# An antibody Fv against a BON domain protein

How do you grip a surface where acids and bases sit side by side, with small polar groups and bits of hydrocarbon between them? A charge that suits one neighbor may repel the next, and any polar group we bury must make up for the water it loses. That is the problem posed by our target, a BON domain protein from Planctomycetia.

The target sequence: MLLEASPAATAVAKNEAARAAIDETLVARIERIVRCRTGGRIRDLRVDVSEKRVVISGQTTTYYAKQLVTHAALDEIRDRALTNAIEVQ

The starting Fv: VH: EVQLVESGGGLVQPGGSLRLSCATSGYNFRRHDLHWMRQAPGKGLEWVAGINWRSGKTSHNQRFMDRFTISVDKSTSTAYMQMNSLRAEDTAVYYCARDFGKSSSGGAAPFDVWGQGTLVTVSS VL: DIQMTQSPSSLSASVGDRVTITCRASQDIDGVLNWYQQKPGKAPKLLIYYADDLQSGVPSRFSGSGSGTDYTLTISSLQPEDFATYYCQQKYGSPSTFGQGTKVEIK

The two are predicted to dock like this:
Amino acid sequence: MLLEASPAATAVAKNEAARAAIDETLVARIERIVRCRTGGRIRDLRVDVSEKRVVISGQTTTYYAKQLVTHAALDEIRDRALTNAIEVQ
Amino acid sequence: EVQLVESGGGLVQPGGSLRLSCATSGYNFRRHDLHWMRQAPGKGLEWVAGINWRSGKTSHNQRFMDRFTISVDKSTSTAYMQMNSLRAEDTAVYYCARDFGKSSSGGAAPFDVWGQGTLVTVSS
Amino acid sequence: DIQMTQSPSSLSASVGDRVTITCRASQDIDGVLNWYQQKPGKAPKLLIYYADDLQSGVPSRFSGSGSGTDYTLTISSLQPEDFATYYCQQKYGSPSTFGQGTKVEIK
């Protein structure tokens, strides 16, 4: 016998789904502009977002390319901190 | 319900091999990287390796690089870690965990769901 | 490798106390720091991620703060169920590394 979800729990689940969809759109935009502006020089590029932060990771060979990631991403971020976790190899 | 279940631990002699399994269920495993951690008795946590389910790309802690390899079987939603040339210091509980996962999350994402762990004991 | 050093290694506190655990990275990790709780015989449980984001389902008495190399986990009013070992983890650089742990004991 399955327990029925409460109305409050159902409302929380709907709000979380809506935020997840917004976050996926932001991820896609940041990925696109970073790839475009760095000329594809970032290997294994990954973007993660939380309520307070955008974290970008991957690998590249120069600090210049790592810097380009920060500049590109800041154009898309309005209300969250940016962390550039790109490794220079 | 999101679940990861490790198996394959046991007693093995030094120089031996074991293959650990991590069966995943209740989520889209393709959207989350999978990682292995270990914890020696009475000690802290140590990251061992990770794998992206889509690309098959792996990352490894260089301490274990040549002895431990990870793989996935998408048809059974199961990840594996092959451990070779085992030493007494490899005695630990081994955990699998997923990262947060989103369309593109990876290297920086925290581990939000862990399995229960499987004990590997390397002893003569 | 980025070394993570926790302080203290252990502590004892009473129910209701404010508990603070610190974690220092050997280099700037720009907030890519997570906190986990582990009870005996159990897997770690994520509490805080990216220094100060609270994981879903974690009580609000847990909070994180810090930047650069210095990070703090705070339990504002310790409860009996909070006795555990706490670990910080950085995922800024590879390999990801954990602090050595802080054991919290309830009196």

Every structure and binding verdict here comes from computation, with no experiment behind it. Numbering runs sequentially along each chain, rather than by an antibody scheme. Binder residues carry VH or VL, and all others belong to the target. At each step, a script makes one mutation in the reference, the best design so far.

## The light chain's second loop

We begin with VL Asp52Tyr, in CDR-L2, where the aspartate makes a backbone hydrogen bond to Lys52. Basically, the mutation pushes predicted binding downward. The variant cannot be placed reliably on the target, so we can only infer that a bulky neutral ring suits this basic neighborhood less well than a small acid.

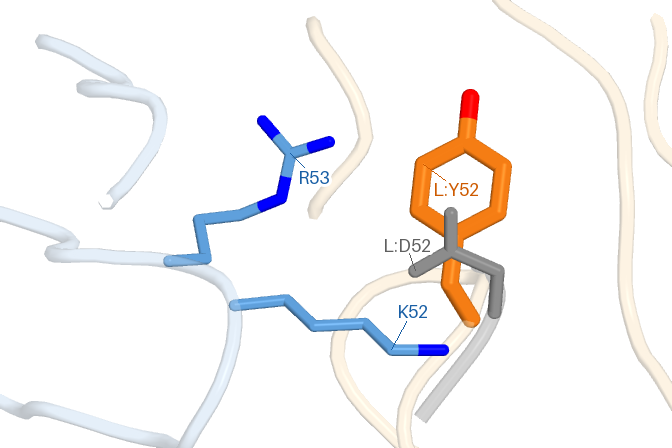
VL Asp52Tyr beside target Lys52 and Arg53, with the old side chain gray, the new one orange and target residues blue. Dashes in these pictures mark polar contacts in a single prediction; only those that persist from model to model count as bonds in the text.

Nearby, VL Tyr50Asp replaces a ring that rests on Ser50, Arg53 and Val55. In this variant, the modelled hold on the target is weaker. No dependable pose emerges. Aspartate probably cannot cover the surface that the ring does, and it may bring negative charge close to Asp48.

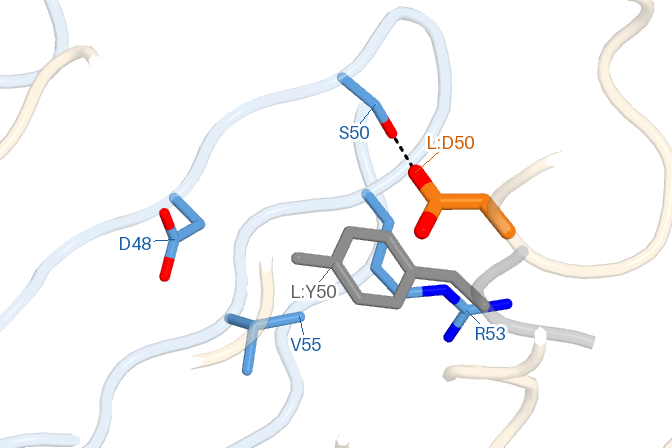
VL Tyr50Asp with target Asp48, Ser50, Arg53 and Val55.

## The heavy chain loops

VH Ser104Phe changes a CDR-H3 serine that only grazes Val27, Glu31, Arg46 and Val47. Here is the call: predicted binding is flat. The phenylalanine finds no lasting partner, so its hydrophobic surface apparently goes unused. Elsewhere, a salt bridge from VH Lys102 to Asp23 disappears.

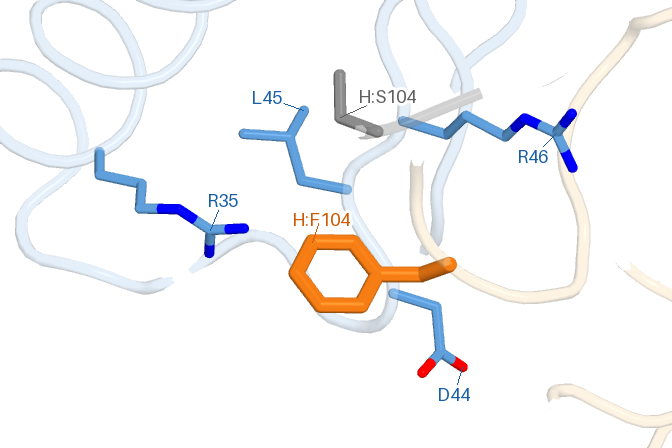
VH Ser104Phe with target Arg35, Asp44, Leu45 and Arg46, the old binder overlaid on the new pose.

Next door, VH Ser105Leu alters a residue that brushes Arg46 and Asp48. Once it is introduced, the computed interaction persists essentially unaltered. Leucine just skims Asp44, VL Tyr50 gains a backbone hydrogen bond to Arg53, and the VH Lys102 bridge goes again. There seems to be no pocket for leucine to fill.

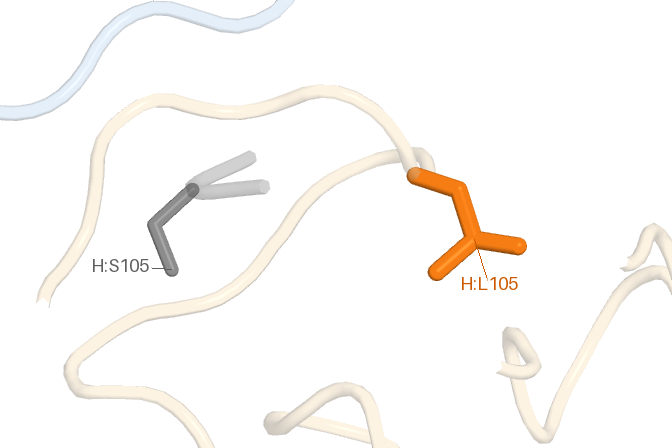
VH Ser105Leu, the old binder overlaid on the new pose, with no target residue near enough to draw.

VH Arg30Asn, in CDR-H1, replaces an arginine with no steady partner on the target. On a quick pass, the prediction looks binding-neutral. Asparagine has no partner either, which likely explains the indifference. The VH Lys102 bridge drops out even here, suggesting that it is fragile and contributes little.

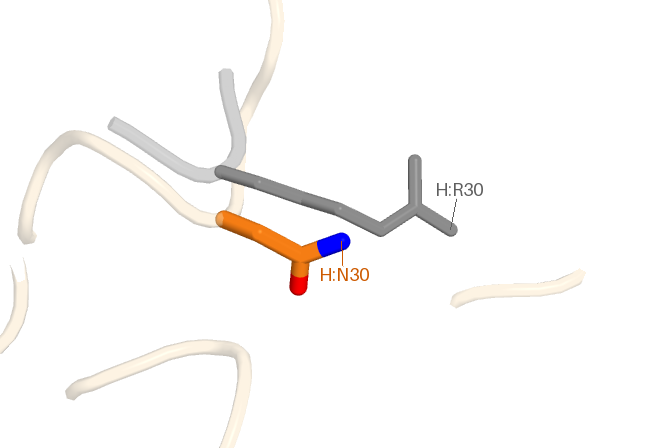
VH Arg30Asn, with no target residue near enough to draw.

## Around Lys66 and the CDR-H3 edge

VL Tyr92, in CDR-L3, hydrogen-bonds to Lys66 on a target helix and lies against Thr83 and Ala85. Consider VL Tyr92Leu, which tends to worsen predicted binding. The model settles on no convincing pose. Leucine lacks both the hydroxyl and the flat ring, and either loss could be responsible.

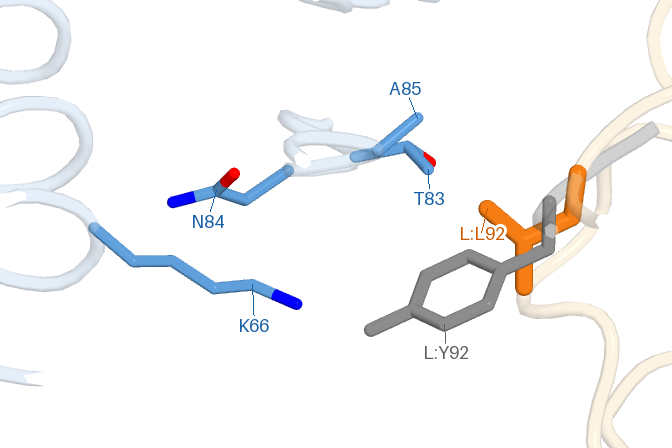
VL Tyr92Leu with target Lys66, Thr83, Asn84 and Ala85.

VH Ser104His returns to the serine lightly touching Val27, Glu31, Arg46 and Val47. Basically, it moves predicted binding nowhere. Histidine packs against Glu31 and hydrogen-bonds to it, while the VH Lys102 bridge is lost. An exposed hydrogen bond may do little more than replace one to water.

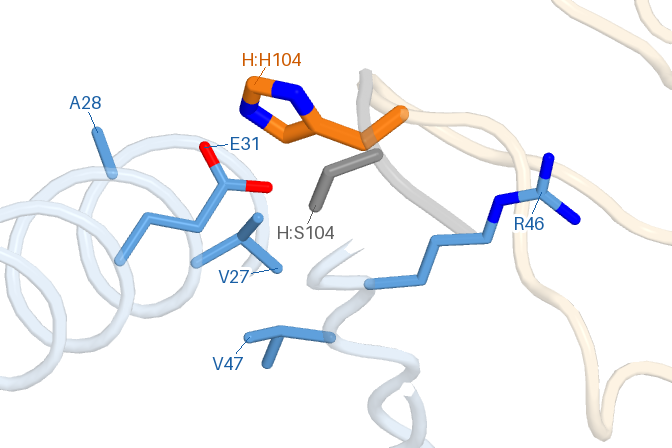
VH Ser104His with target Val27, Ala28, Glu31, Arg46 and Val47.

VL Asp30Glu lengthens a CDR-L1 acid that sits against Thr83 and shares a backbone hydrogen bond with it. In this variant, the predicted hold is stronger, and it becomes the reference. The glutamate trades Thr83 for a salt bridge with Lys66, plausibly because its extra methylene supplies the reach.

Other contacts shift too, and may share in the gain. VL Asp52 and VL Asp53 both form salt bridges with Arg53, VH Ala108 makes a backbone hydrogen bond to Ser57, and VH Lys102 lets go of Asp23.

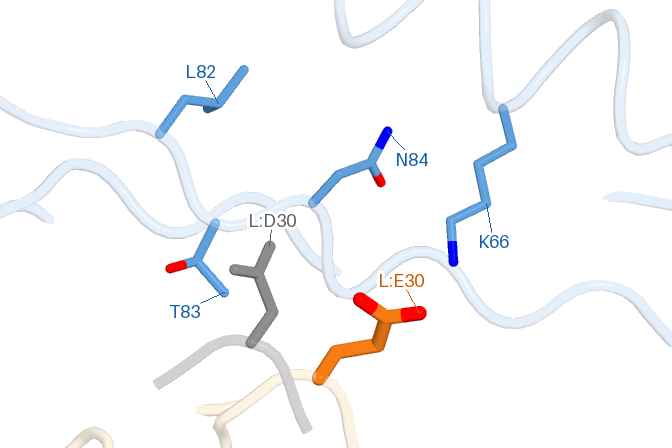
VL Asp30Glu with target Lys66, Leu82, Thr83 and Asn84.

VH Ala109Gly removes the methyl from a CDR-H3 residue that scarcely meets Asp48. The call from the model: binding is flat, so we keep the reference. The glycine and VH Ala108 both gain backbone hydrogen bonds to Asp48, but the bond to Ser57 goes. It looks like an even exchange.

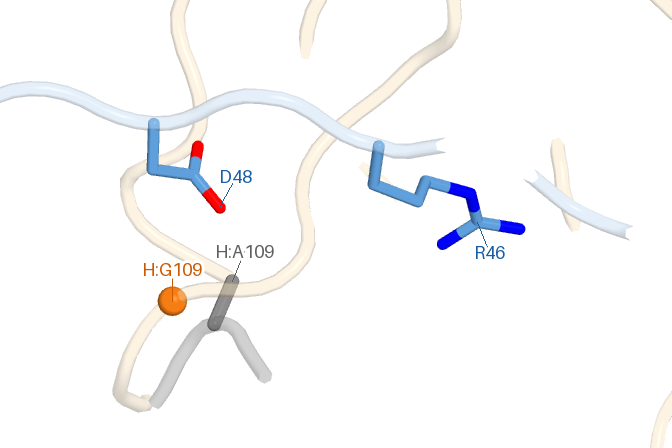
VH Ala109Gly with target Arg46 and Asp48.

## The Ser50 turn and its flanking strands

VL Asp53Ser changes a CDR-L2 residue that hydrogen-bonds to Ser50, leans on Lys52 and forms a salt bridge with Arg53. Once it is introduced, the predicted interaction weakens sharply. No trustworthy pose remains. Serine can still hydrogen-bond, so the likely deficit is charge and reach toward the two bases.

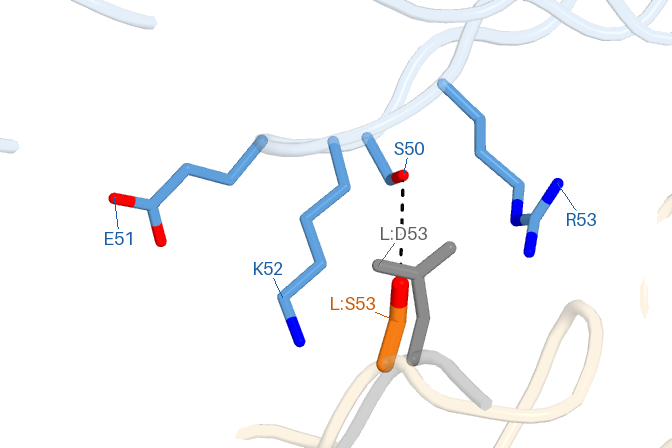
VL Asp53Ser with target Ser50, Glu51, Lys52 and Arg53.

VH Ala108Trp enlarges the CDR-H3 residue whose backbone bonds to Ser57. A quick look at the prediction: it seems to hurt binding badly. The complex has no well-defined arrangement. A backbone bond requires close approach to the strand, which probably leaves too little room for an indole.

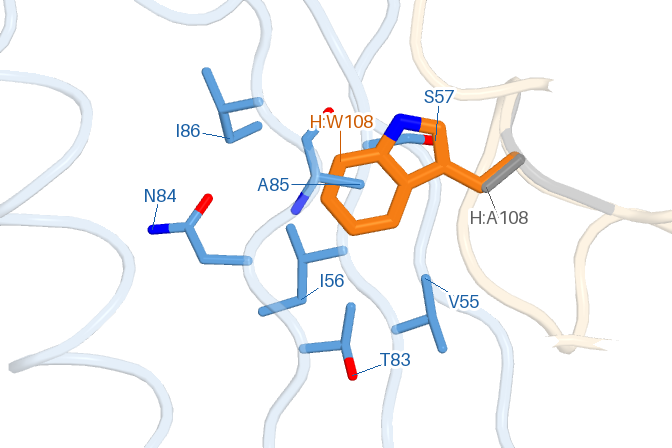
VH Ala108Trp overlaid on the earlier design's pose, with target Val55, Ile56, Ser57 and Thr83 through Ile86.

Back at the acid touching Ser50, Lys52 and Arg53, consider VL Asp53Glu. It improves predicted binding by a wide margin and becomes the reference. Glutamate keeps all three contacts, and VL Tyr50 gains a backbone hydrogen bond to Arg53. The longer acid may hold its charge pairing while letting the loop settle, though the contacts alone hardly explain so large a gain.

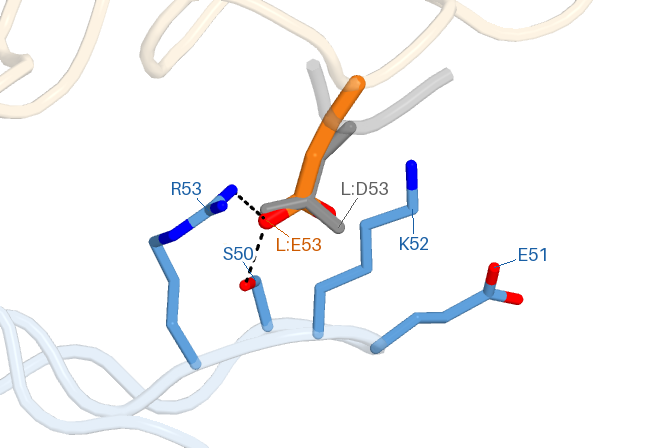
VL Asp53Glu with target Ser50, Glu51, Lys52 and Arg53.

## Along the Asp48 strand

VH Ser105Asp puts an acid where serine now just brushes Arg46. Basically, this drives predicted binding steeply downward. Aspartate only grazes Leu45 and Arg46, forming no salt bridge. VH Gly106 gains a backbone hydrogen bond to Arg46, but VL Tyr50 loses the hydrogen bond it makes to Asp48 in the reference. Since leucine was tolerated, albeit in an earlier design, repulsion from Asp44 and Asp48 is a plausible cause.

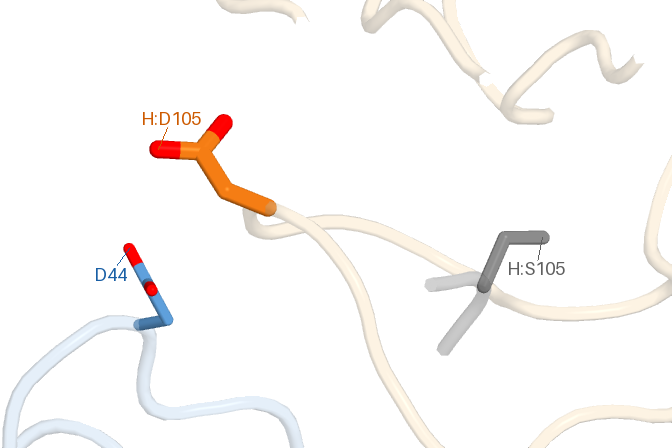
VH Ser105Asp with target Asp44, the old binder overlaid on the new pose.

VH Ser104Lys changes a serine that, in this reference, hydrogen-bonds to the backbone of Val47 and makes a backbone bond to Asp48. In the variant, the modelled hold is much weaker. Both bonds give way to a backbone bond with Arg46. Phenylalanine and histidine were tolerated while this position was loosely engaged, so the cost may come from disturbing a loop now seated on the strand, or from putting positive charge near Arg46.

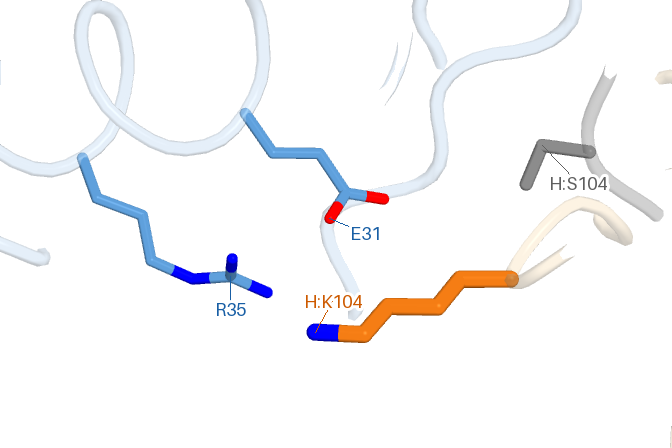
VH Ser104Lys with target Glu31 and Arg35, the old binder overlaid on the new pose.

VL Tyr50Phe removes the hydroxyl from a residue that hydrogen-bonds to Asp48, packs against Asp48, Ser50, Arg53 and Val55, and makes a backbone bond to Arg53. Here is the call: computed binding is down. Phenylalanine keeps everything except the Asp48 contacts. VH Ser105 and VH Ala108 pick up hydrogen bonds to Asp48 and VH Ala108 meets Val55, while VL Tyr92 loses a bond to the Ile86 backbone. Taken with the aspartate variant, this suggests that both ring and hydroxyl matter.

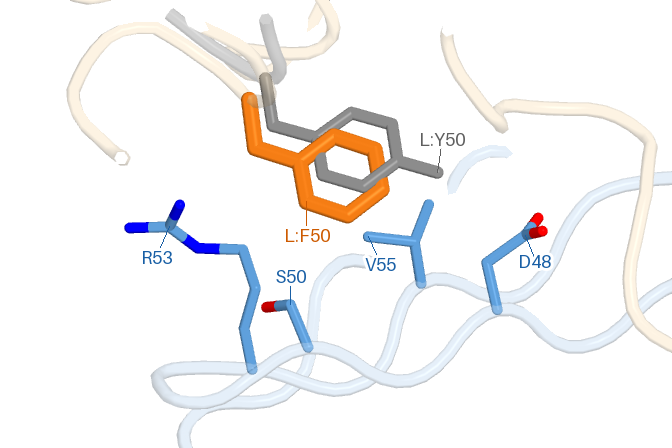
VL Tyr50Phe with target Asp48, Ser50, Arg53 and Val55.

VH Ser103Thr adds a methyl to a CDR-H3 serine that makes a backbone hydrogen bond to Asp48 and also bonds to the Val49 backbone. Once it is introduced, the predicted interaction weakens. Threonine loses both bonds and rests against Glu24 instead. Its branched side chain probably fits poorly so close to the strand.

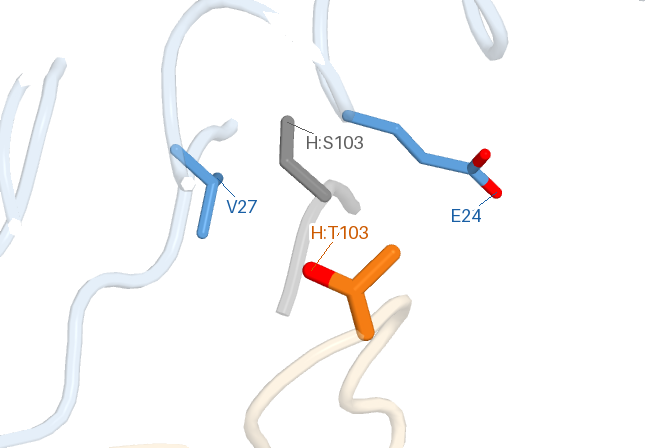
VH Ser103Thr with target Glu24 and Val27, the old binder overlaid on the new pose.

## What this surface asks for

The best design overall carries VL Asp30Glu and VL Asp53Glu. It has a confidently modelled interface and is predicted to bind far better than the starting Fv.

Its sequence: VH: EVQLVESGGGLVQPGGSLRLSCATSGYNFRRHDLHWMRQAPGKGLEWVAGINWRSGKTSHNQRFMDRFTISVDKSTSTAYMQMNSLRAEDTAVYYCARDFGKSSSGGAAPFDVWGQGTLVTVSS VL: DIQMTQSPSSLSASVGDRVTITCRASQDIEGVLNWYQQKPGKAPKLLIYYADELQSGVPSRFSGSGSGTDYTLTISSLQPEDFATYYCQQKYGSPSTFGQGTKVEIK

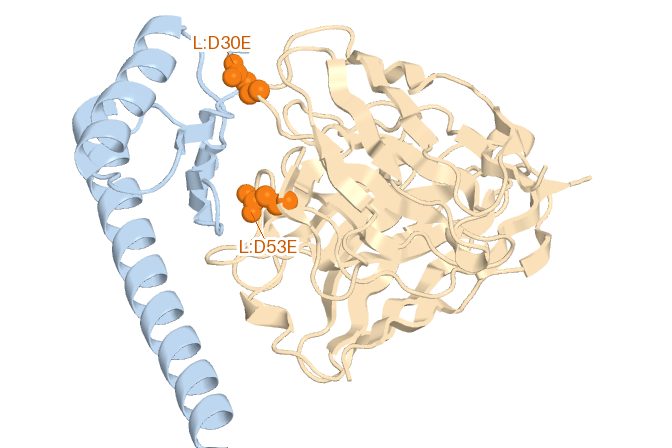
The final complex, target pale blue and binder pale orange, with side chains that differ from the start as orange spheres.

The predictions favor acids that reach the target's bases: glutamate at VL 30 for Lys66, and aspartate at VL 52 with glutamate at VL 53 for Lys52 and Arg53. They favor tyrosines at VL 50 and VL 92, where packing combines with hydrogen bonds to Asp48 and Lys66, respectively. In CDR-H3 they favor small residues, with serines at VH 103 and VH 104 bonding along Val47 to Val49, and alanine at VH 108 beside Ser57. VH Arg31 and VH Lys57 add salt bridges to Glu24 and Asp44, though no step tests them.

The models advise against removing the CDR-L2 acids or either tyrosine, and against putting a branch at VH 103, lysine at VH 104, an acid at VH 105 or a large ring at VH 108. Extra hydrophobic bulk with nothing to pack against brings no predicted benefit.